Biochemist: A phenylalanine on one of the target's helices lies against the binder's third helix. The target is a Bacteroidales protein of the protein-tyrosine phosphatase family, and the binder is a 69-residue minibinder.

Target: MYKPIEYSYQVSRNVFAGEHPLFDIYKSSIKGNIPTLLKFGITVFLDLTQSYEVPEYASFLPSKVQRIPFPIRNCDVPSSIESVIGLFRRLEQLLHEQSHAKLYIHCHGGVGRTGAIVACYYIYFEHLSFDEALDKMRRQYTQSPRSKFMNAPETKRQIEFVRRFAEYNGI

Starting binder: MSEELRRAEYVAEAEELFEKFAKKYPGDPEAIDIARHKRDGVEESGDAEEALEQLKKFIERFAKVKAEE

A model of the two together, with the target as the first chain:
Amino acid sequence: MYKPIEYSYQVSRNVFAGEHPLFDIYKSSIKGNIPTLLKFGITVFLDLTQSYEVPEYASFLPSKVQRIPFPIRNCDVPSSIESVIGLFRRLEQLLHEQSHAKLYIHCHGGVGRTGAIVACYYIYFEHLSFDEALDKMRRQYTQSPRSKFMNAPETKRQIEFVRRFAEYNGI
Amino acid sequence: MSEELRRAEYVAEAEELFEKFAKKYPGDPEAIDIARHKRDGVEESGDAEEALEQLKKFIERFAKVKAEE
Repeated sequence: MYKPIEYSYQVSRNVFAGEHPLFDIYKSSIKGNIPTLLKFGITVFLDLTQSYEVPEYASFLPSKVQRIPFPIRNCDVPSSIESVIGLFRRLEQLLHEQSHAKLYIHCHGGVGRTGAIVACYYIYFEHLSFDEALDKMRRQYTQSPRSKFMNAPETKRQIEFVRRFAEYNGI
Repeated sequence: MSEELRRAEYVAEAEELFEKFAKKYPGDPEAIDIARHKRDGVEESGDAEEALEQLKKFIERFAKVKAEE
């Protein structure tokens, strides 16, 4: 499958999602999967974790590669629908301005918070309905072995946030 | 009734479940990390009961997959 690391999945042509870049319990490197993600061509990291969850990795990135923090509490939802729309407008501009840009969306496990944002991504960028967006996100999420153990998004609050996001966007 | 008392009970149950899981699967550090993060979510989430349910579901599914190996 075309994906950067084992516990990840392809969202769209140049967008990927998965687990935190530093999580690699079998490697002795503090950089975790960062080198692999960079070799794959990731140029923008969307980091959905709170600052206290995992060590920050921005110092491991080349100057042309950026990390965009968008913290969401564990097992919870973004602060507002408007904040997610603002995020997507920024991502849209970055992806348009950089011809080879590849985006990696992650939280800690790449499941709950990541799944919610990916479903919202399909609503915003691909104009899918709530049900179509969840179905597509879940199909793509099966590329990750985590799908054997956990549903995405994880919580009712996360699923309800996606529903409200679709309603706000007229879908 | 008391959301704080119920949250404290769910957090205590999550801790017990996590400790039991970690002792049962010491050779699965990635699974232990997942369970730890879900336990932490019980205290952090706006819906502690559902967060606890997600921890229970993970433990159950992991046990099933391990039994099939």

Structural biologist: That residue is the target's F149. All structures and binding outcomes here are computed, and none is experimentally tested. Each trial makes a swap in the parent, the best binder so far.

Biochemist: Which way does I34T, in the binder's helix 2, move binding?

Structural biologist: Neither way, by prediction. Threonine keeps isoleucine's contact with the target's M150, perhaps because it is also branched, though binder E30 loses a hydrogen bond to target Y7. The parent stays.

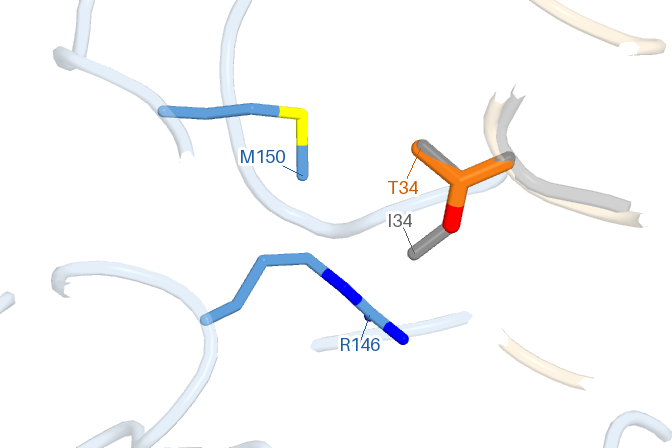
I34T near target R146 and M150, with the old side chain gray, the new one orange and target residues blue. Here and below, any dashes link polar atoms that lie close in one sampled model; a bond that most other predictions lack is treated as absent in the text.

Biochemist: Does H37N, also in helix 2, give the target a stronger partner?

Structural biologist: No, an equivalent one in the model, so H37 stays. Histidine hydrogen-bonds to the target's E53 and, through backbone, to N74. Asparagine trades the E53 bond for another to N74 and still touches H108, which may even out.

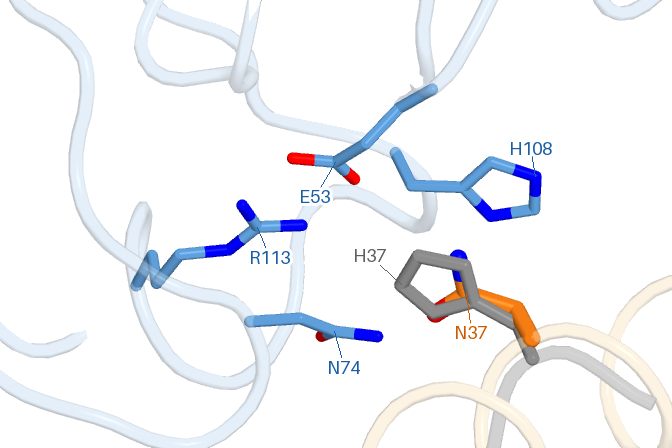
H37N with target E53, N74 and H108.

Biochemist: Is K38L, next door, likely to hurt?

Structural biologist: No, predicted binding stays about the same, as does the parent. Leucine keeps lysine's contact with the target's M150 but forfeits the salt bridge to E154, so that charge pair seems dispensable here.

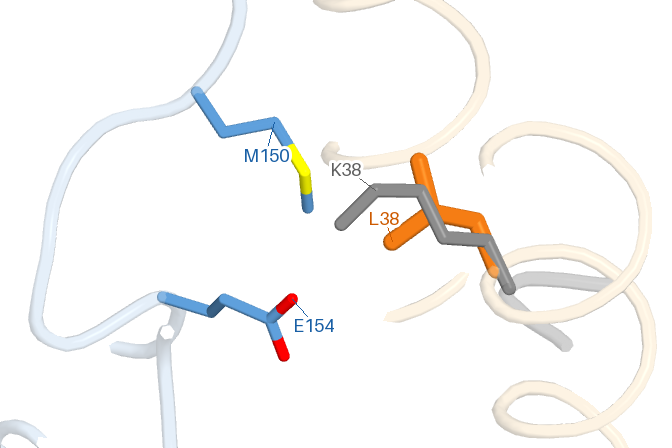
K38L with target M150 and E154.

Biochemist: What direction does G41Y take, further along helix 2?

Structural biologist: Downward: predicted binding deteriorates. Glycine only grazes the target's N74 and C75, and with tyrosine the binder finds no reliable placement. There may be no room for a ring.

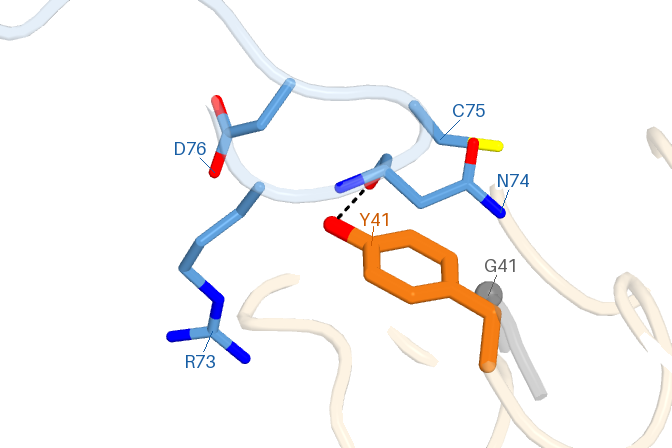
G41Y beside target R73, N74, C75 and D76.

Biochemist: Does R61F, in helix 3, make a stronger partner?

Structural biologist: No, a weaker one is predicted. Arginine lies against the target's F149 and hydrogen-bonds to N151. Phenylalanine cannot make that bond, but the modelled complex is too uncertain to establish the cause.

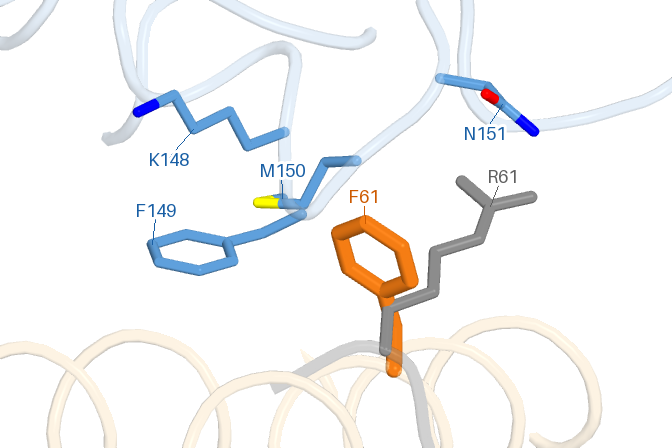
R61F near target F149 and N151.

Biochemist: Would E30W, early in helix 2, harm the interaction?

Structural biologist: No, it is expected to help greatly and becomes the parent. Glutamate has a hydrogen bond to the target's Y7 and a salt bridge to R146, but sits near the like-charged E19. Tryptophan instead rests against the target's Y26 and F149, while binder I34 gains contact with F23. Aromatic packing and relief from repulsion probably outweigh the lost polar bonds.

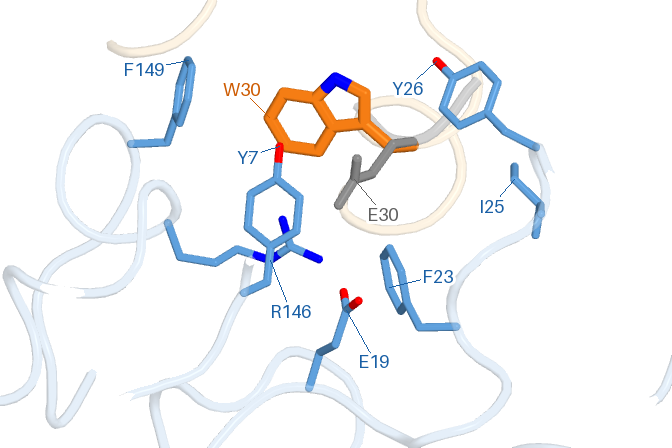
E30W among target Y7, E19, Y26, R146 and F149.

Biochemist: Which way does binding go with Q54R, in helix 3?

Structural biologist: Sharply down, by prediction. Glutamine hydrogen-bonds to the backbone of the target's E154 and nestles against E154 and T155. Arginine yields no dependable complex, perhaps being too long for that spot.

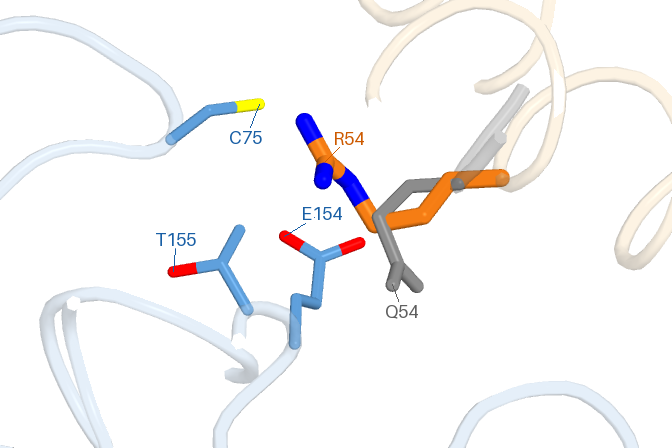
Q54R near target E154 and T155.

Biochemist: Is Q54Y a stronger partner than the parent?

Structural biologist: No, it is modelled as weaker. Tyrosine still touches the target's E154 and T155 but loses the backbone bond, and binder F58 slips off F149. Contact alone apparently cannot replace a well-placed amide.

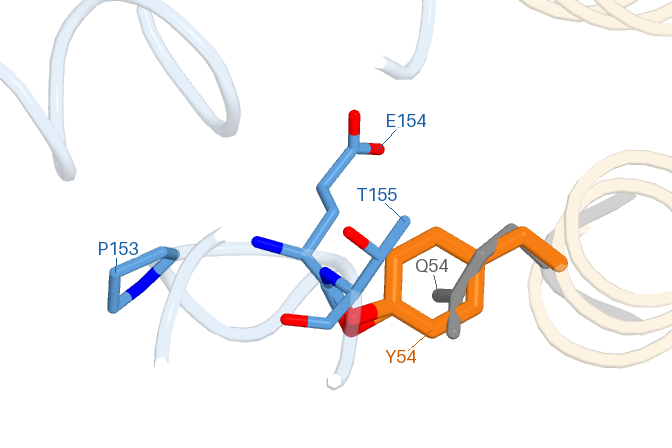
Q54Y with target E154 and T155.

Biochemist: Is G41Q likely to hurt?

Structural biologist: Yes, predicted binding falls steeply. Glutamine adds a hydrogen bond to the target's N74 and presses against N74 and C75. However, binder D33 loses its bond to H108 and I34 leaves F23, suggesting the side chain displaces helix 2.

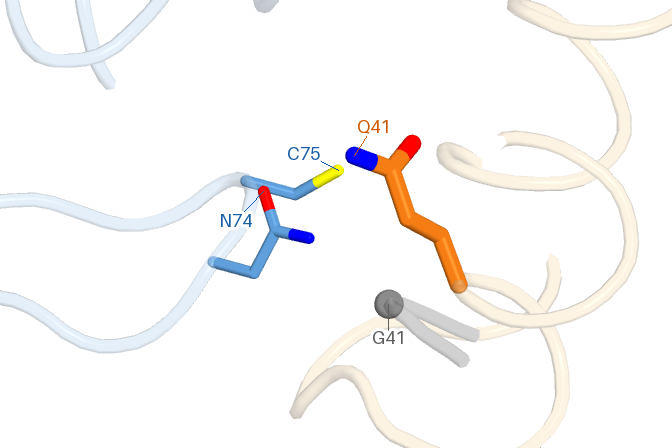
G41Q with target N74 and C75.

Biochemist: Where does I34G send binding?

Structural biologist: Far downward in the model. In this parent, isoleucine touches the target's F23, R146 and M150, whereas glycine holds no lasting contact. It probably leaves a cavity, which threonine would partly fill, and may loosen the helix.

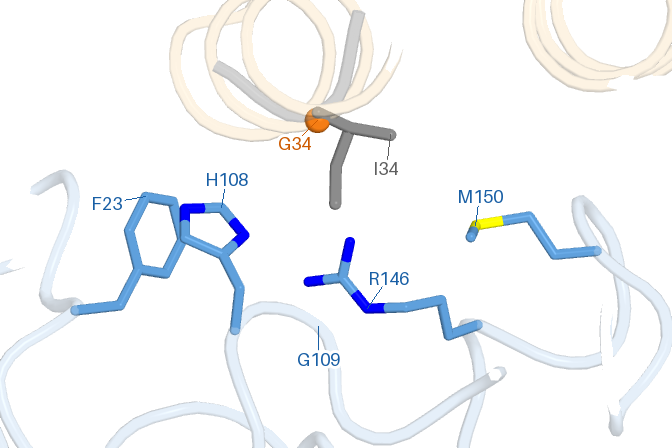
I34G among target F23, R146 and M150.

Biochemist: Does S45G, in the loop after helix 2, give a stronger partner?

Structural biologist: No, a much weaker one is expected. Serine sits against the target's C75 and hydrogen-bonds to its backbone, while glycine merely brushes N74 and D76. The hydroxyl probably anchors this loop.

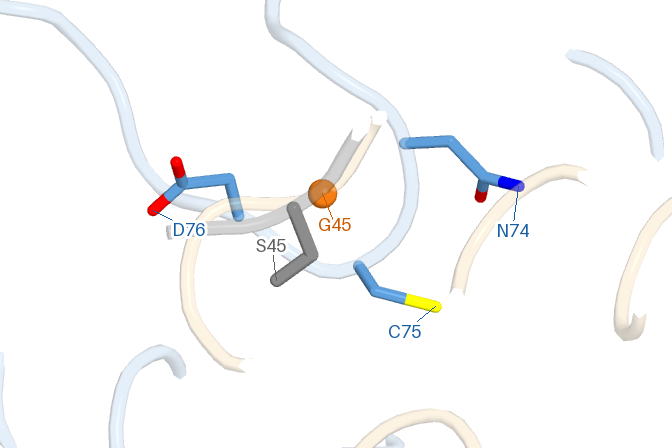
S45G near target N74, C75 and D76.

Biochemist: Does H37N hurt when the parent carries W30?

Structural biologist: No, it is predicted to help and joins the parent. Asparagine keeps histidine's hydrogen bonds to the target's E53 and N74, though it touches H108 without bonding to it. The contacts don't explain the gain, but holding E53, which this swap lost earlier, may matter.

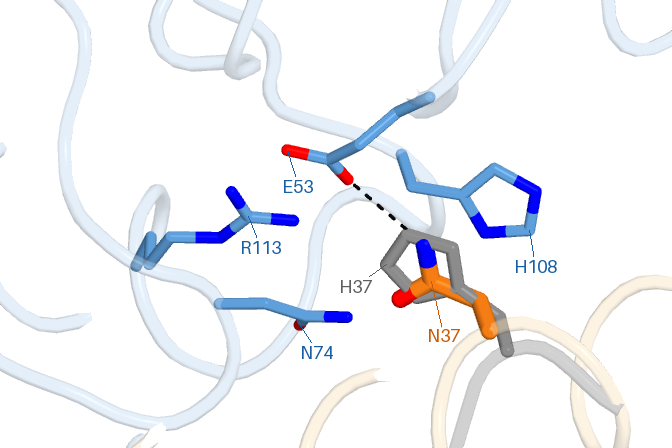
H37N in the W30 binder, with target E53, N74 and H108.

Biochemist: What is the direction for V65F, late in helix 3?

Structural biologist: Steeply downward, by prediction. Valine fits against the target's K148 and F149, but phenylalanine reaches only F149. The ring may be too bulky to settle there.

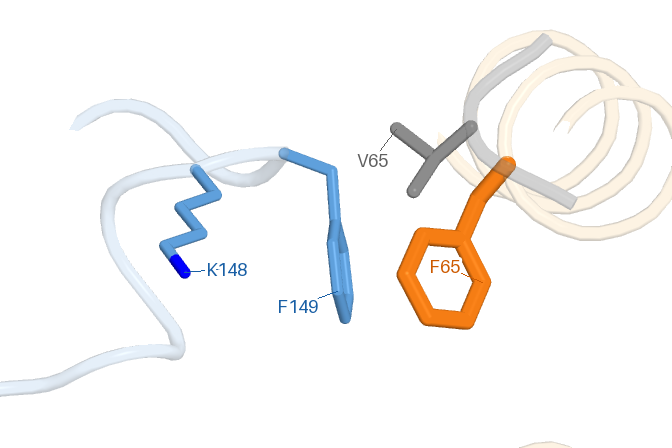
V65F with target K148 and F149.

Biochemist: Does E50D, early in helix 3, make a stronger partner?

Structural biologist: Yes, the model favors it, and it becomes the parent. Like glutamate, aspartate touches the target's T155 and K156 and hydrogen-bonds to the K156 backbone. Binder E44 gains contact with R73 and a bond to the N74 backbone, and F58 returns to F149. The shorter side chain may seat the binder more snugly.

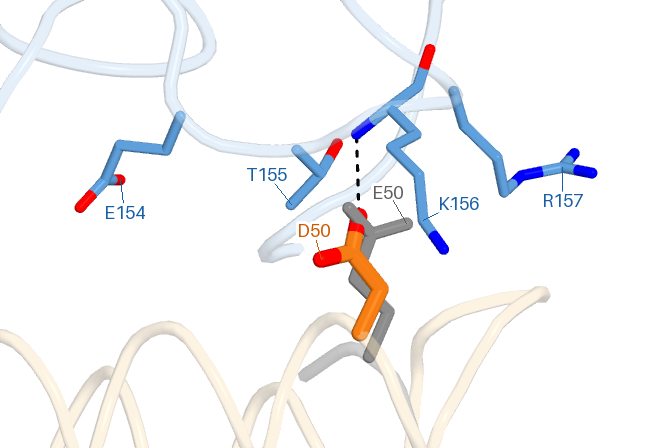
E50D with target T155 and K156.

Biochemist: Is Q54E likely to do damage?

Structural biologist: Yes, predicted binding weakens. Glutamate has glutamine's shape but cannot donate a hydrogen bond. It loses the link to the backbone of the target's E154 and brings a like charge near that residue, and both probably count against it.

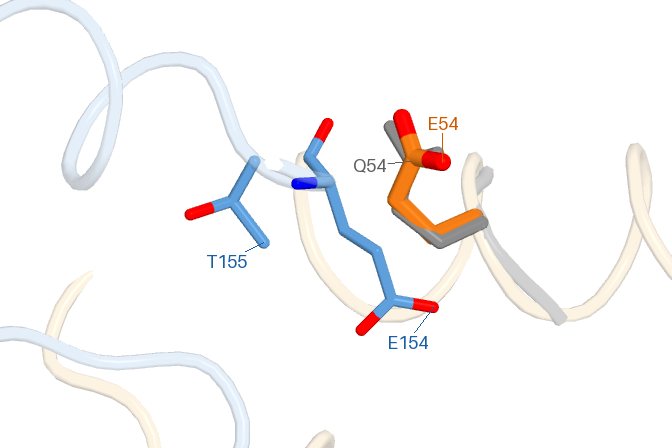
Q54E beside target E154 and T155.

Biochemist: Which way does P29H, at the start of helix 2, shift binding?

Structural biologist: No real shift is predicted, so P29 stays. Proline has no persistent contact in this parent. Histidine reaches the target's K27, apparently too peripheral a contact to matter.

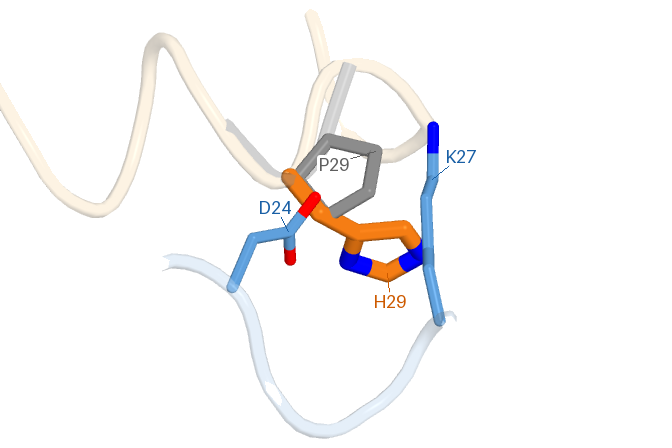
P29H near target D24 and K27.

Biochemist: Is the G41S variant a stronger partner?

Structural biologist: No, a far weaker one in the model. Serine leans on the target's N74 and C75, while binder S45 and A51 lose their packing against C75. Even a small side chain seems to obstruct the close approach glycine allows.

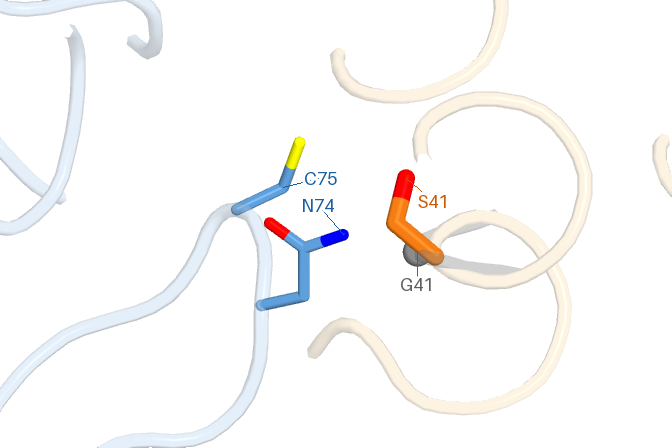
G41S with target N74 and C75.

Biochemist: Would D33Y, in helix 2, hurt?

Structural biologist: Yes, it is expected to. Tyrosine keeps aspartate's contact with the target's F23 and adds a hydrogen bond to H108. But binder I34 loses F23, and E44 loses R73 and the N74 backbone, so the ring may unseat the helix.

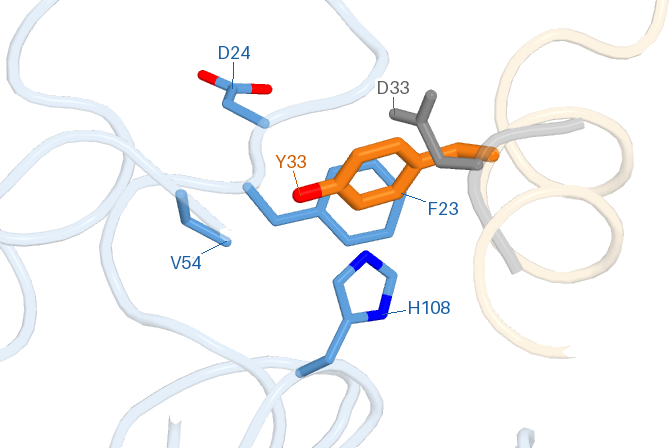
D33Y with target F23 and H108.

Biochemist: Which design is best overall?

Structural biologist: The one carrying E30W, H37N and E50D. It is predicted to bind far better than the start, with a confidently modelled interface.

Final binder: MSEELRRAEYVAEAEELFEKFAKKYPGDPWAIDIARNKRDGVEESGDAEDALEQLKKFIERFAKVKAEE

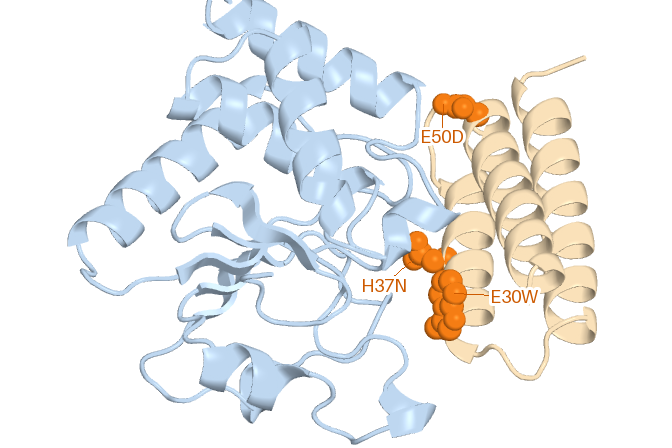
The final complex, with the target pale blue, the binder pale orange and the changed side chains as orange spheres.

Biochemist: What does this target want from a binder?

Structural biologist: The predictions favor nonpolar cover for the target's F23, F149 and M150. That comes from tryptophan at binder position 30, a branched side chain at 34, F58, F62 and a compact valine at 65, with R61 also reaching the target's N151.

Along the target's loops, they favor precisely placed polar groups: binder N37 for E53 and N74, S45 for the C75 backbone, D50 for the K156 backbone and Q54 for the E154 backbone. Position 41 does best as glycine, while 29 and 38 tolerate the swaps tried.

They argue against rings at 33, 61 and 65, glycine at 34 or 45, and extra bulk or charge at 54. A new hydrogen bond seems a poor bargain when it costs neighbors their contacts.